# Fitting a nanobody to an arginine-rich surface

Arginine poses a double problem for a binder, since its charged tip needs polar partners while its long stem offers a surface to pack against. The site considered here, on a restriction endonuclease domain-containing protein from unclassified Gemmatimonadota, spreads several arginines across helix, strand and loop, with acidic residues among them. All structures and binding outcomes below come from computation, not from experiment.

Target sequence: MSYVLKLRDVIVGRSDLAQRDADRRTAHGAFRPGLGWELVEPIFALLPVGDVDASDEQRSRYRRARDTLALVLYAPNGALVETSRIDITPDAASSTGLTLDVGIVDETFWRR

Starting nanobody (VHH): EVQLVESGGGLVQAGGSLRLSCVASGISIATLPLAWYRQPPGNERDWVATINLSGAYYADSVKGRFTVSRDNAKNTLYLQMNSLEPEDTATYYCWDDDNDIWGQGTLVTVSS

The two are predicted to dock like this:
Amino acid sequence: MSYVLKLRDVIVGRSDLAQRDADRRTAHGAFRPGLGWELVEPIFALLPVGDVDASDEQRSRYRRARDTLALVLYAPNGALVETSRIDITPDAASSTGLTLDVGIVDETFWRR
Amino acid sequence: EVQLVESGGGLVQAGGSLRLSCVASGISIATLPLAWYRQPPGNERDWVATINLSGAYYADSVKGRFTVSRDNAKNTLYLQMNSLEPEDTATYYCWDDDNDIWGQGTLVTVSS
């Protein structure tokens, strides 16, 4: 079952978020771009790959730009999943070349 | 080097209040997703609250009693704890989600 990431009503892409860390309340998985990915891709490219050299100002610019997008995550059943952080990064090890990484503050997500 | 140092813990009677501080050095906290966790004696570490640019989020068990905030000028994250209960007894840790850095913790003991 896929989680759906949206910008307003536009599907940006999907992920199964199969890798979960309950202790840190984070999840990640391969990101499969949708038609809306091109609308947001430049924002996620603001930090270079291997961002250890990025300055504090570059990191802050990225975080502000990312959070201004106000991307929303939906569960497979259509319910909103409340998130604290959404990152999409290149990842050669991912089956799609991209990874969706989210901080999840939604208690329902962690209850099973 | 990035460091987080908690303080403000202590012994307090049930119904009392404490304010915890987490002072960051080596990084600005202004845009960071930051969280408080707690580890009760003999139990797993558990999520308490998160703050980011979009707002503040709370575990159901503390909602209405605890408030997370930050003072960017002092580079400090706060947790205001009101109406404390014996079940709130734990070591409290702050966590920087971006860098995966934990503080050393501050002990809060709530007596009945």
């Amino acid at each position: 079952m896929s989680y759906v990431l949206k910008l307003r009503d536009v599907i940006v892409g999907r992920s199964d978020l199969a890798q979960r860390d309950a202790d840190r309340r984070t999840a990640h998985g391969a990101f499969r771009p949708g038609l809306g990915w091109e609308l947001v891709e430049p924002i996620f490219a603001l930090l270079p790959v291997g961002d250890v050299d990025a300055s504090d100002e570059q990191r802050s610019r990225y975080r502000r730009a990312r959070d201004t997008l106000a991307l929303v995550l939906y569960a497979p059943n259509g319910a909103l999943v409340e998130t604290s952080r959404i990152d999409i990064t290149p990842d050669a090890a991912s089956s799609t070349g991209l990874t969706l990484d989210v901080g999840i503050v939604d208690e329902t997500f962690w209850r099973r | 080097e990035v460091q987080l140092v908690e303080s403000g813990g202590g012994l307090v009677q049930a119904g009392g209040s404490l304010r915890l501080s987490c002072v960051a050095s080596g990084i600005s906290i202004a845009t960071l997703p930051l969280a408080w966790y707690r580890q009760p004696p003999g139990n797993e570490r558990d999520w308490v609250a998160t703050i980011n640019l979009s707002g503040a989020y709370y575990a159901d068990s503390v909602k209405g009693r605890f408030t997370v905030s930050r003072d960017n000028a002092k580079n400090t994250l706060y947790l205001q704890m009101n109406s404390l209960e014996p079940e709130d007894t734990a070591t409290y840790y702050c966590w920087d989600d971006d860098n995966d850095i934990w503080g050393q913790g501050t002990l809060v003991t709530v007596s009945s």

Numbering runs sequentially along each chain, and residues belong to the nanobody unless marked as the target's. Each variant is made from the parent, the best design at that point.

## 1. L32M/T50V/Y57Q/D98P

In the starting design, L32 in CDR1 lies against target R63, with which D98 in CDR3 forms a salt bridge. In CDR2, T50 touches target V105, and Y57 covers target E82 and V105. Placed in the parent, these mutations shift predicted binding very unfavorably. No reliable bound structure emerges, so the loss cannot be traced to a particular contact.

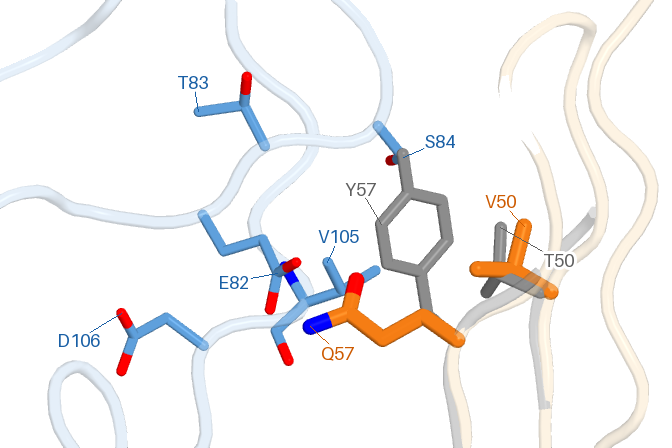
Y57Q and T50V laid onto the parent's pose near target E82, S84 and V105, with old side chains gray, new ones orange and target residues blue. In every panel, a dashed line is a polar contact in that particular model; some don't hold up in repeat predictions, and the text doesn't count them.

## 2. N52S/S54L/Y57F/D97E

In CDR2, N52 hydrogen-bonds to the backbone of target S84, S54 has no stable partner, and Y57 covers target E82 and V105. D97 in CDR3 pairs with target R85. The variant is predicted to outperform the parent, and replaces it.

S52 and E97 preserve the hydrogen bond and salt bridge, L54 reaches target D67 and S84, and F57 adds target S84. Broader packing may explain the gain, though no single mutation can be credited.

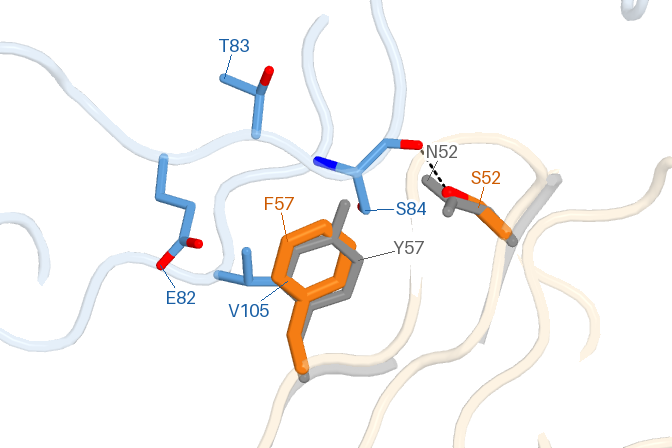
Y57F and N52S beside target E82, T83, S84 and V105.

## 3. P33V

P33 in CDR1 only grazes target R63 and R85. In short, better binding is predicted, and P33V is carried forward. V33 rests against target S84 and D98 gains a salt bridge to target R66, although some contacts disappear, including the S52 hydrogen bond. Removing proline's backbone constraint may let the loops settle more favorably.

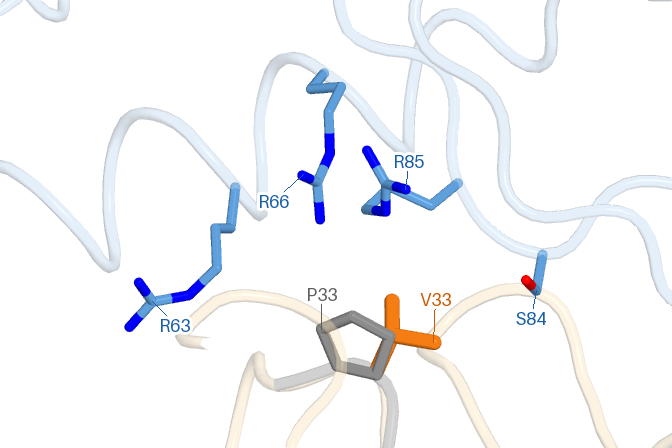
P33V with target R63, R66, S84 and R85.

## 4. A30S

A30 in CDR1 makes no lasting contact with the target. A30S leaves predicted binding about where it was and is not kept. V33 picks up target R85, but the serine finds no partner, which probably explains its neutrality.

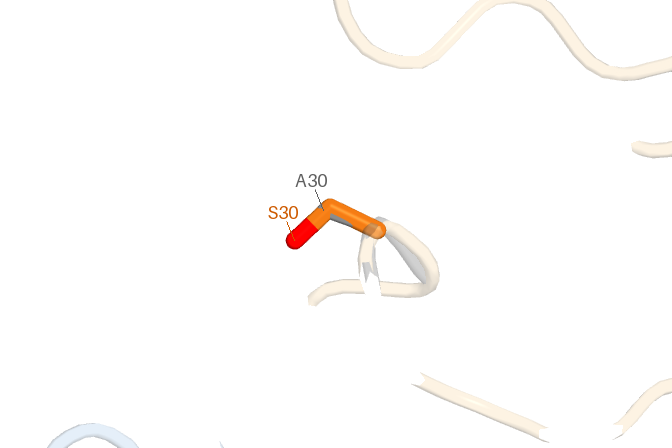
A30S, with no target residue near enough to draw.

## 5. V33I/T50I/L54F/D100S

V33 touches target S84, T50 touches target V105, and L54 now only brushes target D67 and T83. D100 in CDR3 forms a salt bridge with target R24. This set is predicted to underperform the parent by a wide margin.

The three enlarged side chains all add packing, while S100 loses target R24. The missing charge pair, crowding, or both could outweigh the extra contact.

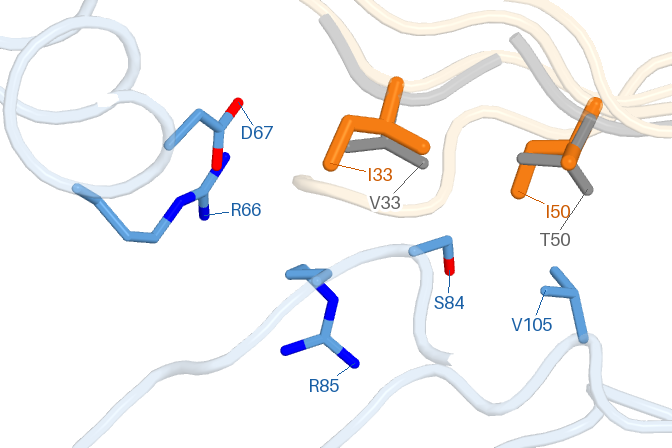
V33I and T50I among target R66, D67, S84, R85 and V105.

## 6. G55K

G55 in CDR2 has no consistent target partner. The prediction for G55K is better binding, and this variant becomes the parent. The lysine makes no stable contact either, but L54 gains target T68 and F57 gains target S84, which V33 releases. The benefit may be indirect, through loop shape or long-range attraction to acidic target residues.

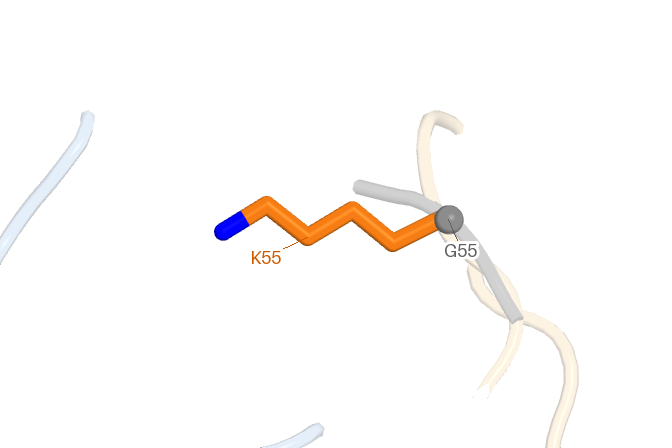
G55K, with no target residue within drawing distance.

## 7. V33S/L54I/A56K/E97F

V33 sits at the edge of contact, L54 lies on target T68, and A56 in CDR2 is unengaged. E97 pairs with target R85 and hydrogen-bonds to target S84. Together, the mutations shift modelled binding sharply for the worse.

F97 packs against target T26, R85 and G103 and makes a backbone hydrogen bond, but cannot form the salt bridge. I54 only skims target T68. Either loss could contribute.

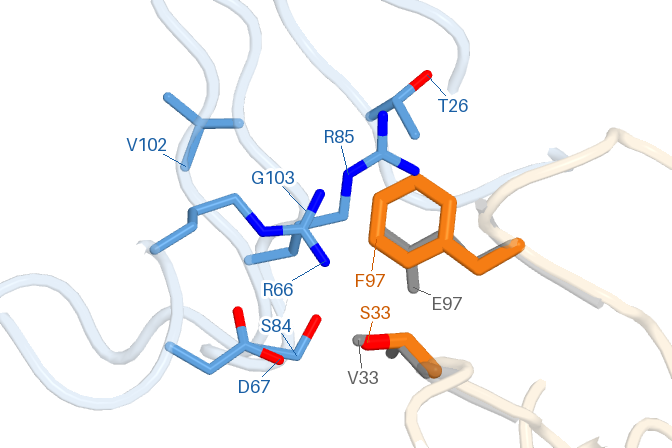
E97F and V33S near target T26, D67, R85 and G103.

## 8. T50M

T50 rests on target V105. T50M is predicted to fall far below the parent. Methionine keeps that contact and adds target S84, so lost packing is not the explanation. The position may need threonine's small size or its hydroxyl, a reading consistent with the earlier sets containing valine and isoleucine.

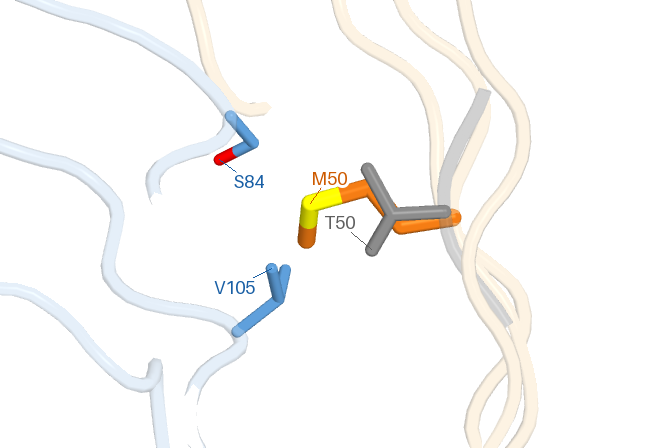
T50M beside target S84 and V105.

## 9. E97L

E97 engages target S84 by a hydrogen bond and target R85 by packing and charge. The expected result of E97L is worse binding. Leucine retains only the packing, and a new salt bridge from K55 to target E82 does not compensate. The carboxylate therefore appears to matter.

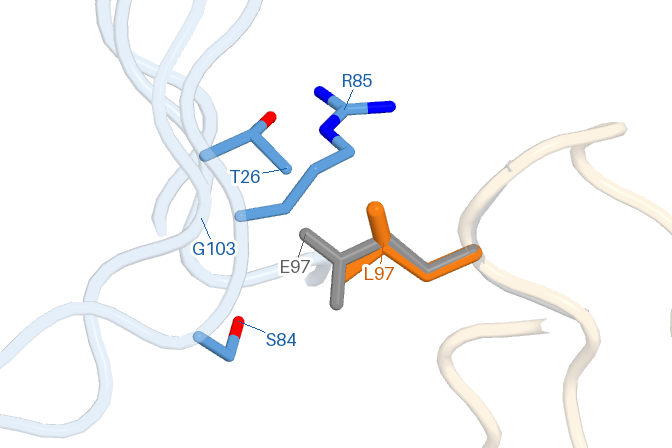
E97L with target T26, S84, R85 and G103.

## 10. F57Y

F57 spans target E82, S84 and V105. Restoring tyrosine leaves computed binding essentially unmoved, and the parent stays. Y57 keeps those contacts and hydrogen-bonds to the backbone of target T83. That bond may merely repay the cost of taking the hydroxyl out of water.

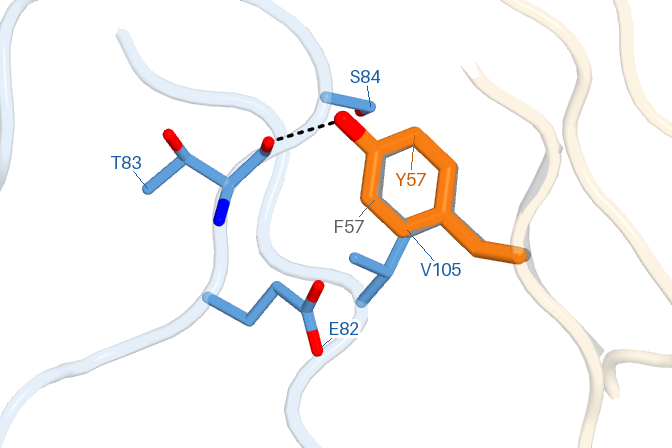
F57Y against target E82, T83, S84 and V105.

## 11. S28M/T50V/L54V/F57Y

S28 in CDR1 has no regular partner. T50 touches target V105, L54 touches target T68, and F57 spans target E82, S84 and V105. The combination underperforms the parent in predicted binding.

M28 stays unengaged, V50 switches to target S84, V54 hardly reaches target T68, and E97 loses its hydrogen bond. Since F57Y alone is neutral, the changes at positions 50 and 54 are the likelier causes.

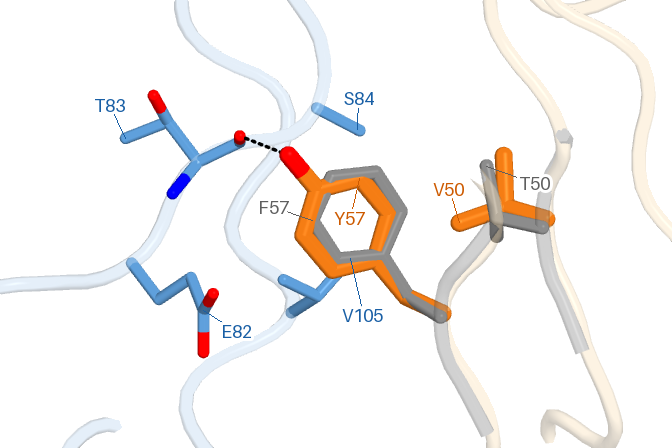
F57Y and T50V near target E82, T83, S84 and V105.

## 12. E97D

E97 links target S84 and R85. For the shorter acid, the prediction is no real change, and glutamate is retained. D97 gives up the hydrogen bond to target S84 but keeps the salt bridge. Set beside E97L, this suggests that charge matters more here than reach.

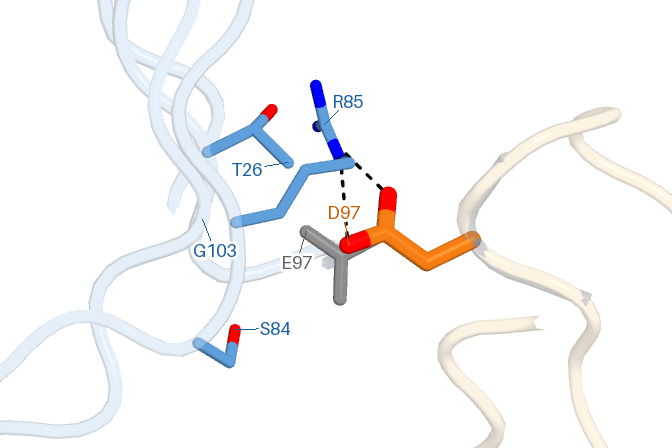
E97D with target T26, S84, R85 and G103.

## 13. F57L

The F57 ring lies across target E82, S84 and V105. Placed in the parent, F57L leaves predicted binding much as it was and is not adopted. Leucine holds target E82 and V105, while K55 engages target E82 and the backbone of target T83. Some packing elsewhere is lost, but an aromatic ring seems dispensable.

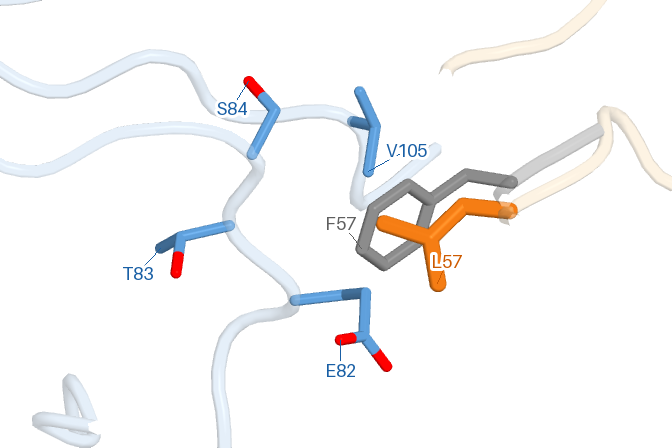
F57L beside target E82, T83, S84 and V105.

## 14. F57A

This mutation cuts the side chain covering target E82, S84 and V105 down to a methyl group. The variant is predicted to roughly match the parent, which stays. A57 touches only target V105, while V33 gains target S84 and K55 bonds to the backbone of target T83. Neighbors may compensate, or the ring may contribute little.

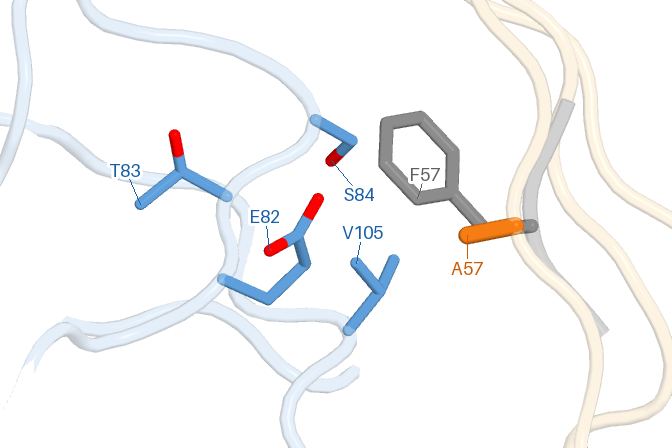
F57A beside target E82, T83, S84 and V105.

## 15. S28D/T31N/L32Q/E97Q

In CDR1, S28 is unengaged, T31 hydrogen-bonds to target S60 and R63, and L32 leans on target R63. E97 pairs with target R85. In brief, worse binding is expected.

N31 loses threonine's hydrogen bonds, Q32 gains one to target R63, and D28 finds no partner. Q97 hydrogen-bonds to target R85 without a salt bridge. Losing that charge fits the E97L result, although the CDR1 changes may share responsibility.

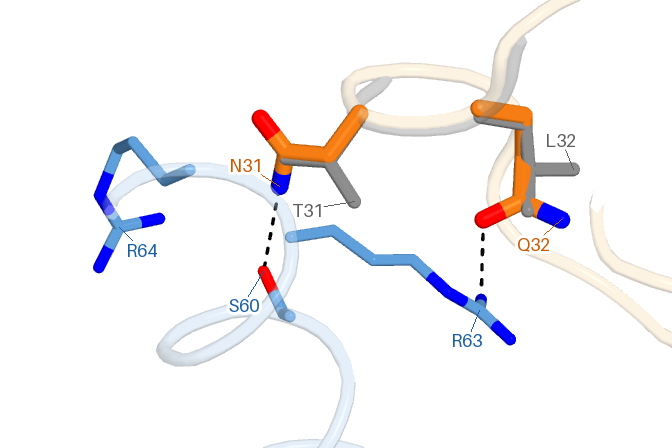
T31N and L32Q facing target S60, R63 and R64.

## 16. D98K

D98 lies against target R63 and pairs with target R66, although it is also near the like-charged target D87. Reversing its charge shifts predicted binding unfavorably. K98 loses both arginine contacts and sits near target R59, while T31 and L32 also lose contacts with the helix. Trading attraction for repulsion is the probable cause.

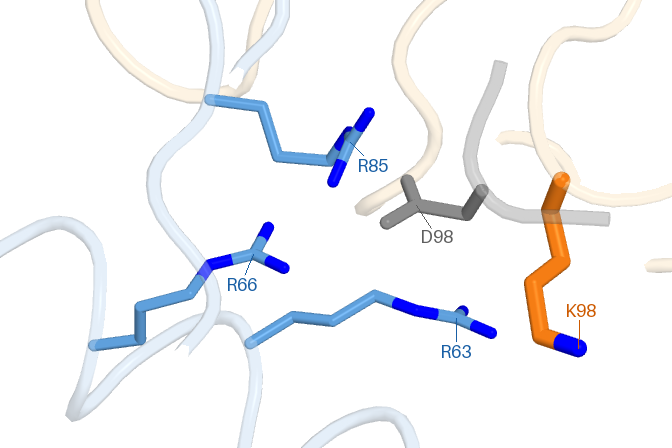
D98K with target R63, R66 and R85.

## The resulting design and what the target favors

The best design is variant 6, which carries P33V/N52S/S54L/G55K/Y57F/D97E and is predicted to bind far better than the start.

Final sequence: EVQLVESGGGLVQAGGSLRLSCVASGISIATLVLAWYRQPPGNERDWVATISLLKAFYADSVKGRFTVSRDNAKNTLYLQMNSLEPEDTATYYCWDEDNDIWGQGTLVTVSS

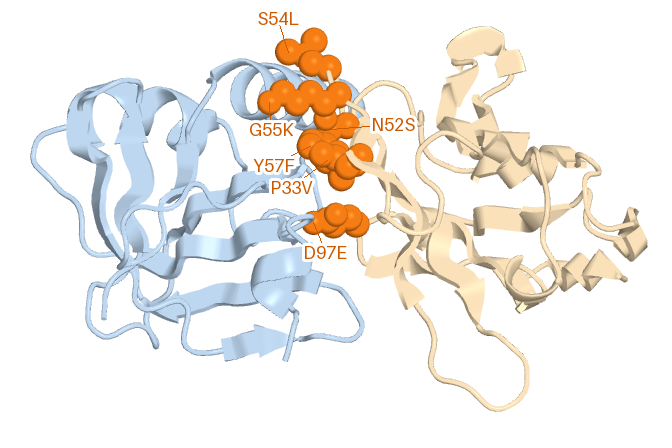
The final complex, with the target pale blue, the nanobody pale orange and side chains that differ from the start as orange spheres.

The predictions favor an acidic CDR3, with positions 97, 98 and 100 meeting target R85, R66 and R24, respectively. Either acid serves at 97. Single mutations support the roles of 97 and 98, whereas D100 is changed only alongside other residues.

Around these charges, T31 and L32 hold the target helix, and L53 and L54 pack near target R64, D67 and T68. W95 and framework residues Y37, D46 and W47 surround target R24 and R25, but these, like L53, are untested. The predictions prefer threonine at 50, valine over proline at 33 and lysine over glycine at 55, while position 57 accepts phenylalanine, tyrosine, leucine or alanine.

They argue against neutralizing or reversing the CDR3 acids and against a larger nonpolar residue at 50. On this surface, added contact alone is a poor guide to better predicted binding.